Nanobody mutants at a strand-and-helix site on YoeB

This site on the putative mRNA interferase YoeB poses a mixed chemical problem. Aromatic and aliphatic side chains lie among charged ones, across both strand and helix, so a binder must cover greasy surface without stranding polar groups away from water. All structures and outcomes here are model predictions, and experiments might show otherwise.

The target sequence is: MYTLYYTHDAKKDFKKIIKSNHKEICLQLLDLITQNPFQTPPPYKKLLGEHVGMYSRRINIQHRLFYEVDEKNKRIKILRMWNHYYDN

The starting nanobody, our first lead, is: QWQLVESGGGLVQAGGSLRLSCTASGFSLAMHPMGWYRQTAGNEREWVAFILLAGGTKYADSVKGRFTISRDNAKNTVYLQMNSLKPEDTAVYYCAAHGIDDDPDIDDGIYWGQGTPVTVSS

Computed backbone of the complex, before any changes:
């Protein structure tokens, strides 16, 4: 079982998520990665280059869960969960 | 300041029931997987039950079917309903918050309550 912790930005995102219709999916993803951050299905993306160690999971078409995994210490750092990319 | 305060422990006859409560202050239980652990004298702390953010539960084999973990986020409280108690359930019971929002360099990332003793007499 991994230990989750939240950045300041992730805490702010969490407050928005719990008021949205995406709450259930996000909580299920957080629970899934707590048990196994590499569980498939559902799919995840392993980011490369300057984001080595960062992972992304889809909440819906507009929102993503971003996290880092420290396998040695069994920790997961939640970076963002309300990622409203672009569109412009 | 973060606190976890357990209550509801005590002396009970074998076959009896107890309900433990753990109330958090200074943080929201809604953001943390929560667990119950127990420790007998001279032994390591053992895991008893766990409740996840979306409400999924897990139990140690020794307590399956007898113990039920639940949470009430509105009261910021997690519960352990213990039924069909046995003398071997005698222990100090600890509430634990997993995935705390402290510095990532903190060793285990688990915040512990102070414990509530439970004694099951034969």
């Amino acid at each position: 079982m991994y230990t989750l912790y939240y950045t300041h930005d992730a805490k702010k995102d969490f407050k928005k998520i719990i008021k949205s219709n995406h709450k259930e999916i996000c909580l299920q993803l957080l629970d899934l990665i707590t048990q196994n951050p590499f569980q498939t299905p559902p799919p995840y993306k392993k980011l490369l280059g300057e984001h080595v160690g960062m992972y992304s999971r889809r909440i819906n078409i507009q929102h993503r869960l971003f996290y880092e995994v420290d396998e040695k210490n069994k920790r997961i750092k939640i970076l963002r969960m309300w990622n409203h990319y672009y569109d412009n | 300041q973060w606190q976890l305060v357990e209550s509801g422990g005590g002396l009970v006859q074998a076959g009896g029931s107890l309900r433990l409560s753990c109330t958090a202050s200074g943080f929201s239980l809604a953001m943390h997987p929560m667990g119950w652990y127990r420790q007998t004298a001279g032994n390591e702390r053992e895991w008893v039950a766990f409740i996840l953010l979306a409400g999924g539960t897990k139990y140690a084999d020794s307590v399956k079917g007898r113990f039920t973990i639940s949470r009430d986020n509105a009261k910021n409280t997690v519960y352990l309903q213990m039924n069909s108690l046995k003398p071997e359930d005698t222990a100090v019971y600890y509430c634990a918050a997993h995935g705390i929002d402290d510095d990532p360099d903190i060793d285990d990332g688990i915040y512990w309550g102070q414990g509530t003793p439970v004694t099951v007499s034969s």

Numbering runs sequentially along each chain, without an antibody scheme. Residues belong to the nanobody unless assigned to YoeB.

Due to Ala30→Ser/Met31→Leu, the predicted interaction is undermined. In CDR1, Ala30 only grazes YoeB Phe14, while Met31 lies against YoeB Tyr6, Lys11 and Phe14, with a backbone hydrogen bond to that tyrosine. Branched leucine may fit less well than flexible methionine, but the mutant has no reliable pose to confirm this.

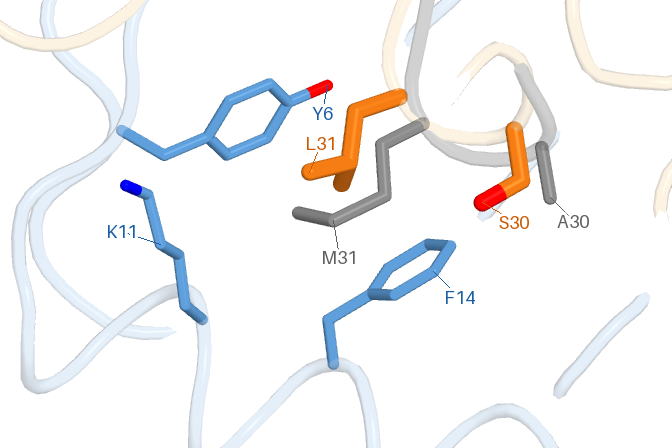
Ala30→Ser/Met31→Leu beside YoeB Tyr6, Lys11 and Phe14, with old side chains gray, new ones orange and target residues blue. Throughout, dashed lines are the polar contacts of just the one model drawn; some don't hold up in repeat predictions, and the text doesn't count them.

The Ala30→Gly/Leu52→Lys mutant's affinity is estimated to be far lower than the current lead's. Leu52 in CDR2 rests on the helical Asp31 of YoeB. Lysine could in principle pair with that acid, yet no convincing complex emerges. Lost nonpolar packing or a looser CDR1 may be responsible.

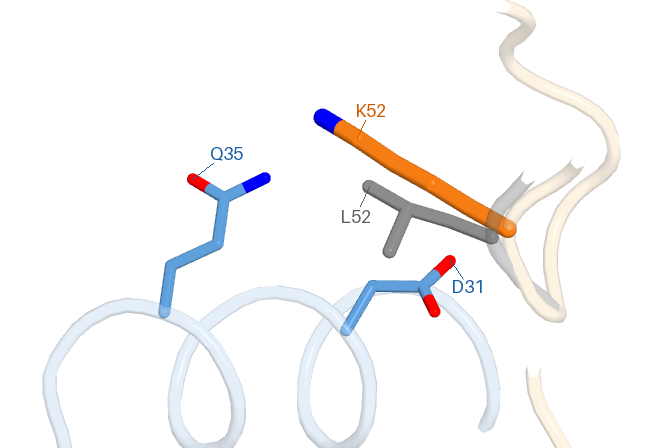
Leu52→Lys beside YoeB Asp31 and Gln35.

Consider Gly99→Tyr/Pro104→Met, which worsens modelled binding. In CDR3, Gly99 skims the YoeB strand from Thr3 to Tyr6, and Pro104 meets YoeB Tyr5 while its backbone bonds to YoeB Arg75. The mutant's placement is uncertain, though crowding at the strand is plausible.

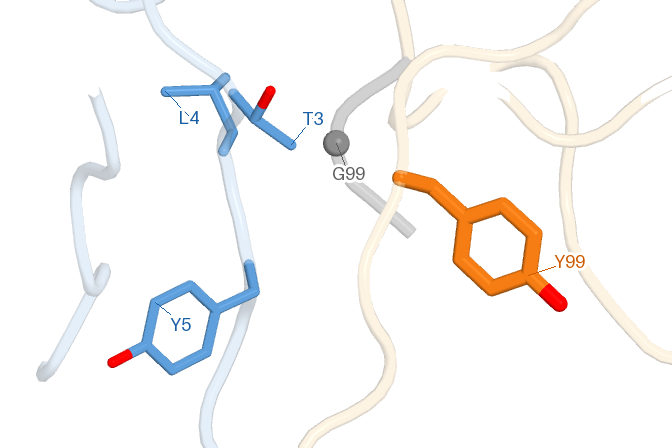
Gly99→Tyr beside YoeB Thr3, Leu4 and Tyr5.

The Gly99→Glu mutant shows much poorer predicted binding. It too lacks a dependable pose, but here position 99 alone is responsible. With both an aromatic and an acid faring badly, I infer that there is little room for a side chain so near the strand.

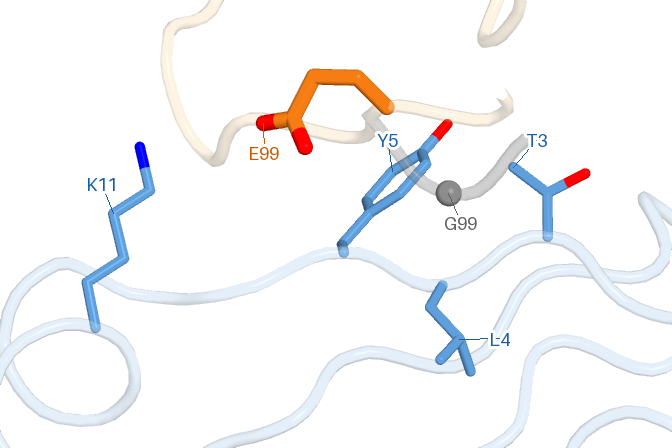
Gly99→Glu beside YoeB Thr3, Leu4, Tyr5 and Lys11.

With Leu53→Asp/Ala54→Lys, the computed interaction is severely undermined. The original CDR2 pair covers YoeB's helical Leu27, Gln28 and Leu30, and both backbones bond to YoeB Asp31. The mutant cannot be placed reliably; burying two charges against those leucines would probably be costly.

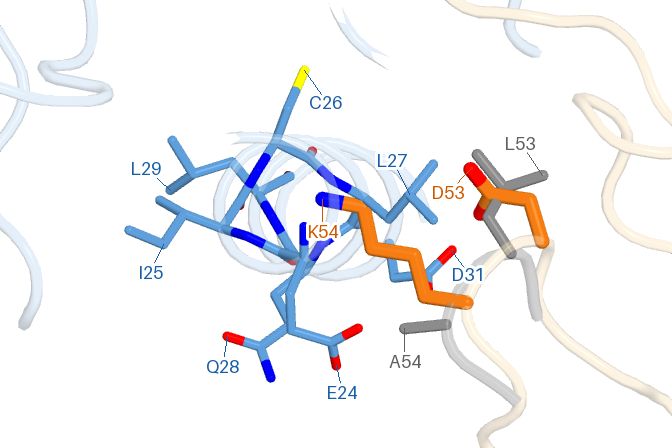
Leu53→Asp/Ala54→Lys laid onto the earlier design's pose, near YoeB Glu24, Leu27, Gln28 and Asp31.

The Ile100→Gly/Asp102→Glu mutant's affinity is estimated to be far higher, and it becomes the current lead. Before and after, position 100 only brushes YoeB Leu4 and Tyr5, and position 102 only that tyrosine. The gains lie elsewhere, around YoeB Leu4: His32 bonds to its backbone, Pro33 settles against it, and His98 pairs with it main chain to main chain. Glycine may let CDR3 approach the strand, although the two mutations cannot be separated.

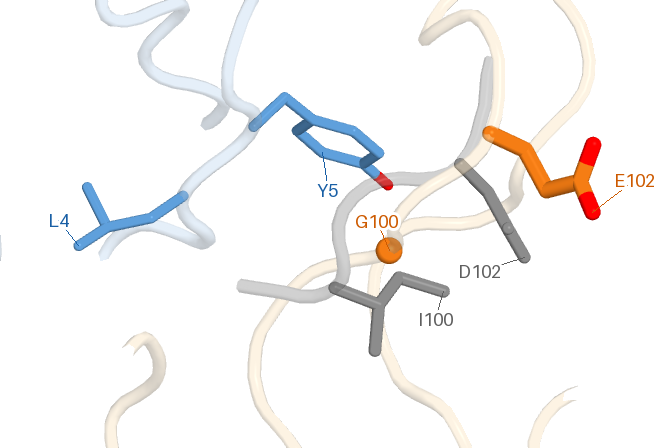
Ile100→Gly/Asp102→Glu beside YoeB Leu4 and Tyr5.

Consider His32→Tyr, which improves predicted binding and is carried forward. The histidine touches YoeB Tyr6 and bonds to the backbone of YoeB Leu4. Tyrosine gives up that bond and lies against both residues, suggesting that a larger ring suits this nonpolar patch. Gly100 also gains a main-chain hydrogen bond with YoeB Leu4.

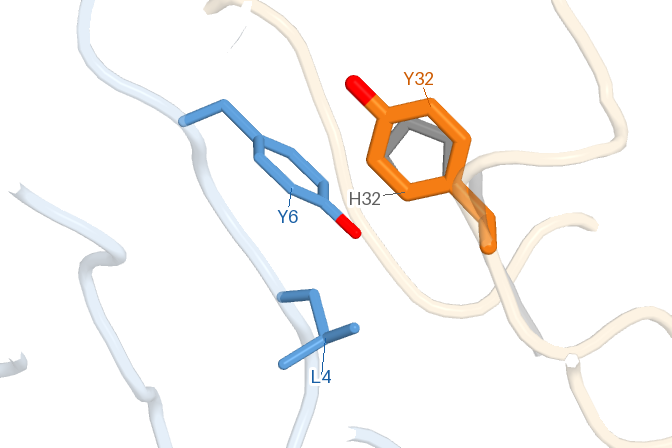
His32→Tyr beside YoeB Leu4 and Tyr6.

The Gly100→Asp/Gly109→Ala mutant shows much poorer modelled binding. In the current lead, Gly100 pairs with the strand and Gly109 sits at the fringe of YoeB Thr3, Tyr5 and Arg75. No trustworthy pose results, but either position may need glycine's small size or backbone freedom.

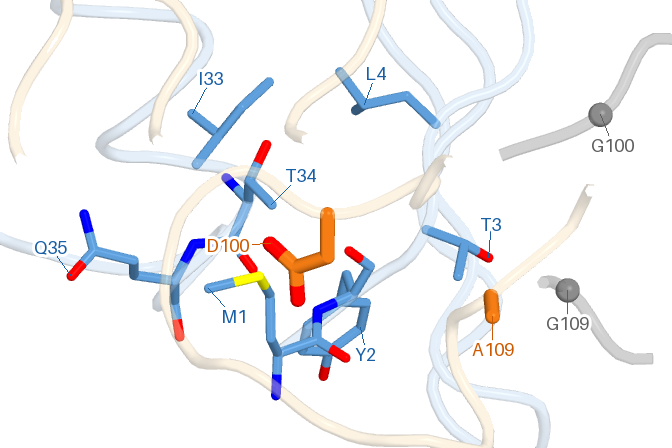
Gly100→Asp/Gly109→Ala laid onto the earlier design's pose, near YoeB Met1, Thr3, Leu4 and Gln35.

Due to Ala54→Phe/Gly109→Trp, the predicted interaction is greatly weakened. Phe54 keeps alanine's contacts and adds YoeB Glu24, while Trp109 reaches YoeB Asn73 and Arg75. However, Leu52 leaves YoeB Met1 and Pro104 loses its bond to YoeB Arg75, so the added bulk may unseat neighboring residues.

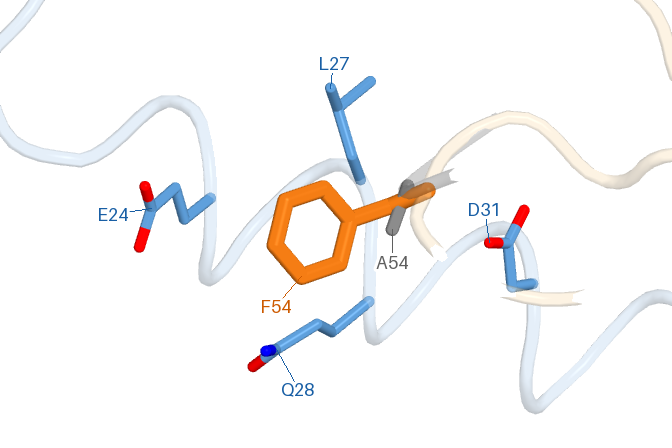
Ala54→Phe beside YoeB Glu24, Leu27, Gln28 and Asp31.

The His98→Tyr/Asp105→Tyr mutant's estimated affinity is close to that of the current lead, which stays. Tyr98 preserves the main-chain bond with YoeB Leu4 and adds contact with YoeB Met1, while position 105, already marginal, holds no lasting contact. Any gain may be offset as Leu52 again loses YoeB Met1 and Pro104 its hydrogen bond.

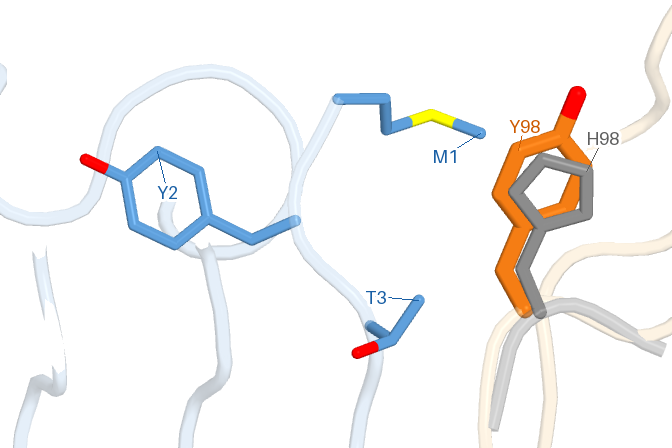
His98→Tyr beside YoeB Met1, Tyr2 and Thr3.

Consider Pro104→Ser/Asp107→Pro, which improves computed binding and becomes the current lead. Both positions surrender backbone bonds to YoeB Arg75. Position 104 also stops packing against YoeB Tyr5 and Arg75, merely grazing YoeB Lys11, and Pro107 makes no stable contact. Although Tyr32 slips off YoeB Leu4, Gly100 gains a main-chain bond with YoeB Tyr6, Asp101 leans on that tyrosine, and Leu52 reaches YoeB Gln35. Moving the proline probably reshapes CDR3 in favor of strand pairing.

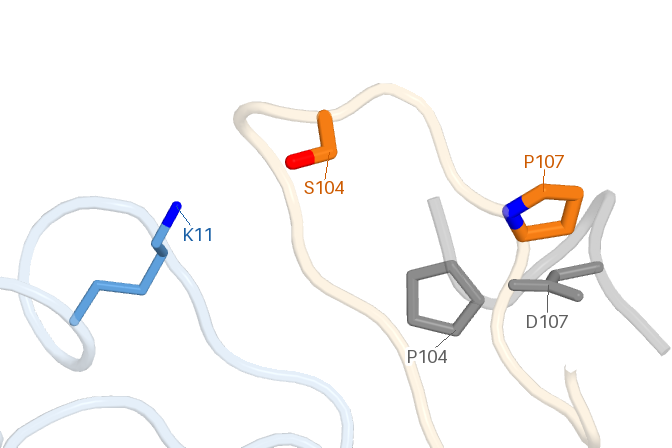
Pro104→Ser/Asp107→Pro near YoeB Lys11, with the old binder laid onto the new pose.

The Phe50→Asp/Leu53→Tyr mutant shows poorer predicted binding. Tyr53 retains the helix contacts, reaches YoeB Leu4 and bonds to YoeB Tyr6. But Asp50 nearly abandons YoeB Met1, which phenylalanine covered, Pro33 loses YoeB Leu4, and Leu52 loses YoeB Asp31 and Gln35. The lost packing seems to outweigh the gains.

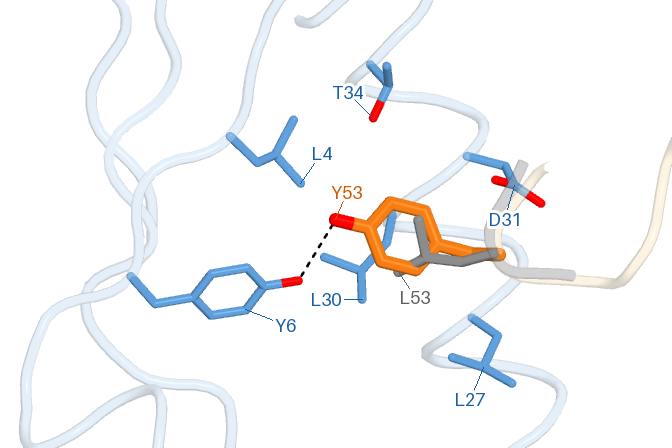
Leu53→Tyr beside YoeB Leu4, Tyr6, Leu27, Leu30 and Asp31.

With Phe50→Leu/Asp108→Leu, the modelled interaction is essentially undisturbed, and the current lead stands. Leu50 still covers YoeB Met1, so a nonpolar side chain may suffice there. Leu108 keeps contact with YoeB Arg75 but loses aspartate's hydrogen bond to YoeB Thr3 and its packing against YoeB Tyr5, apparently at little net cost.

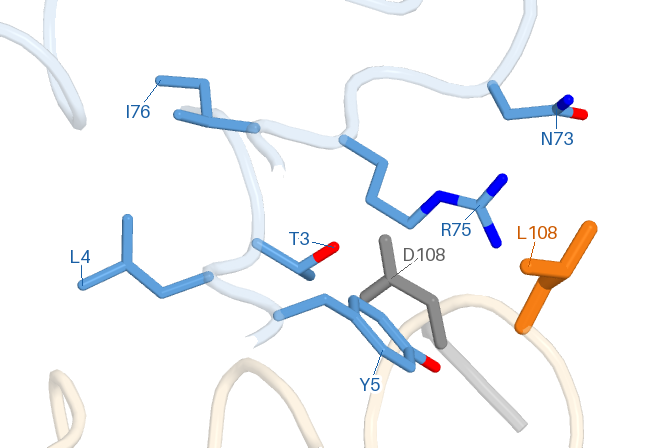
Asp108→Leu beside YoeB Thr3, Tyr5 and Arg75.

The Met31→Phe/Leu52→Gly mutant's affinity is estimated to be lower than the current lead's. Phe31 keeps methionine's contacts and adds YoeB Lys15. Gly52, however, gives up leucine's packing across YoeB Met1, Asp31 and Gln35, which looks the likelier cause, though Asp103 also stops resting on YoeB Lys11.

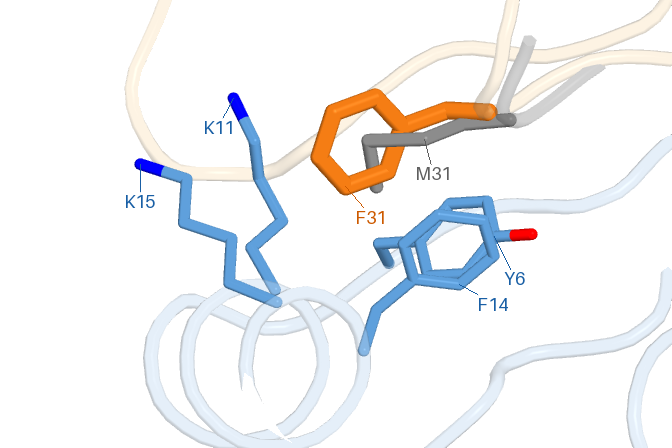
Met31→Phe beside YoeB Tyr6, Lys11, Phe14 and Lys15.

Consider Leu53→Gly/Asp108→Tyr, which worsens predicted binding. Gly53 keeps the backbone bond to YoeB Asp31 but uncovers YoeB Leu27 and Leu30. Tyr108 stays against YoeB Tyr5 and Arg75 without bonding to YoeB Thr3. Since the Leu108 mutant tolerates losing that bond, I suspect the missing Leu53 side chain.

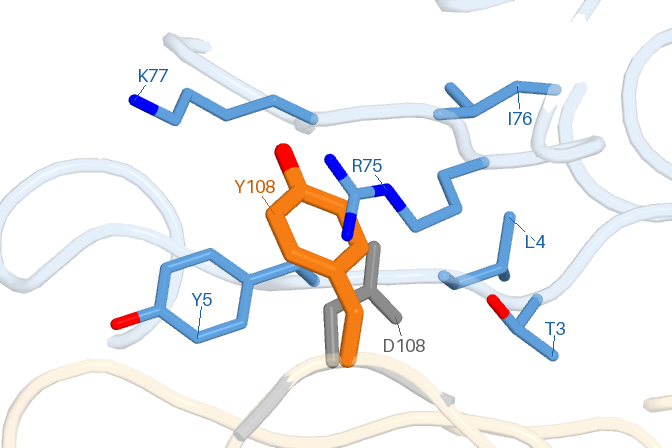
Asp108→Tyr beside YoeB Thr3, Tyr5 and Arg75.

The Gly100→Tyr/Asp101→Pro mutant shows poorer computed binding. Tyr100 still pairs with YoeB Leu4 and now touches YoeB Tyr5 and Arg75, but both it and Glu102 lose main-chain bonds with YoeB Tyr6. Pro101 forfeits the salt bridge to YoeB Lys11, and Asp103 its bond to YoeB His8. The loop appears to peel partly off the strand, and renewed backbone bonds to YoeB Arg75 do not compensate.

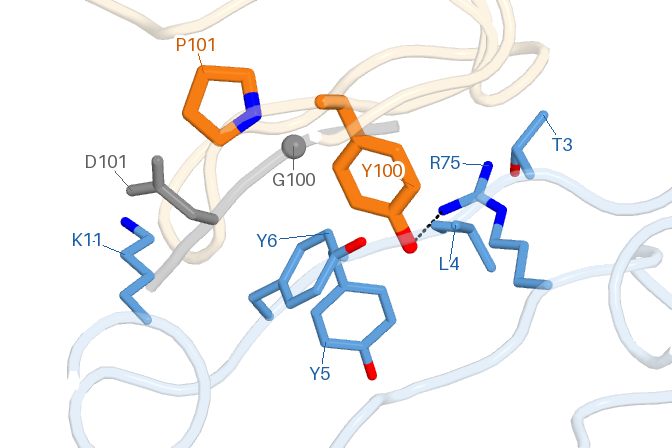
Gly100→Tyr/Asp101→Pro beside YoeB Leu4, Tyr5, Tyr6, Lys11 and Arg75.

The best design overall carries His32→Tyr/Ile100→Gly/Asp102→Glu/Pro104→Ser/Asp107→Pro. It has a confidently modelled interface and is predicted to bind far better than the start.

Its sequence is: QWQLVESGGGLVQAGGSLRLSCTASGFSLAMYPMGWYRQTAGNEREWVAFILLAGGTKYADSVKGRFTISRDNAKNTVYLQMNSLKPEDTAVYYCAAHGGDEDSDIPDGIYWGQGTPVTVSS

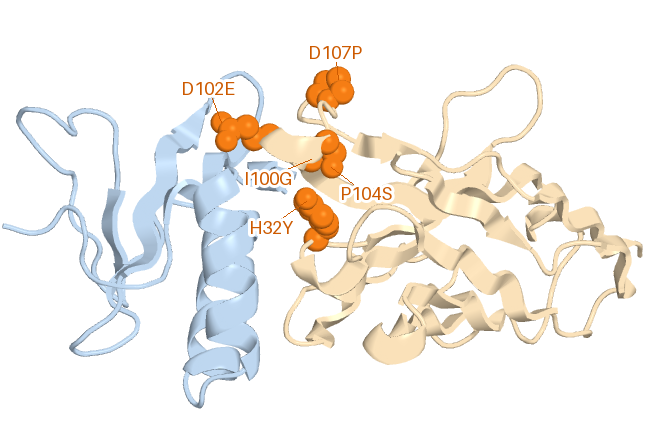
The final complex, with YoeB pale blue, the nanobody pale orange and side chains that differ from the start as orange spheres.

The predictions favor a CDR3 that pairs its backbone with YoeB Leu4 and Tyr6 through positions 98, 100 and 102, with glycines at 99 and 100, and with Asp101 and Asp103 forming salt bridges to YoeB Lys11. Around this they favor nonpolar cover: Met31 and Tyr32 over YoeB Tyr6, phenylalanine or leucine at 50 over YoeB Met1, and Leu52, Leu53 and a small Ala54 along the helix bearing YoeB Asp31. Positions 105 and 108 look more forgiving, and backbone bonds to YoeB Arg75 seem expendable. The clearest thing to avoid is a sizeable side chain at 99. On the weaker evidence of paired mutations, the predictions also disfavor replacing Gly100 or Gly109, putting proline at 101, and adding charge to or hollowing out the nonpolar face of CDR2.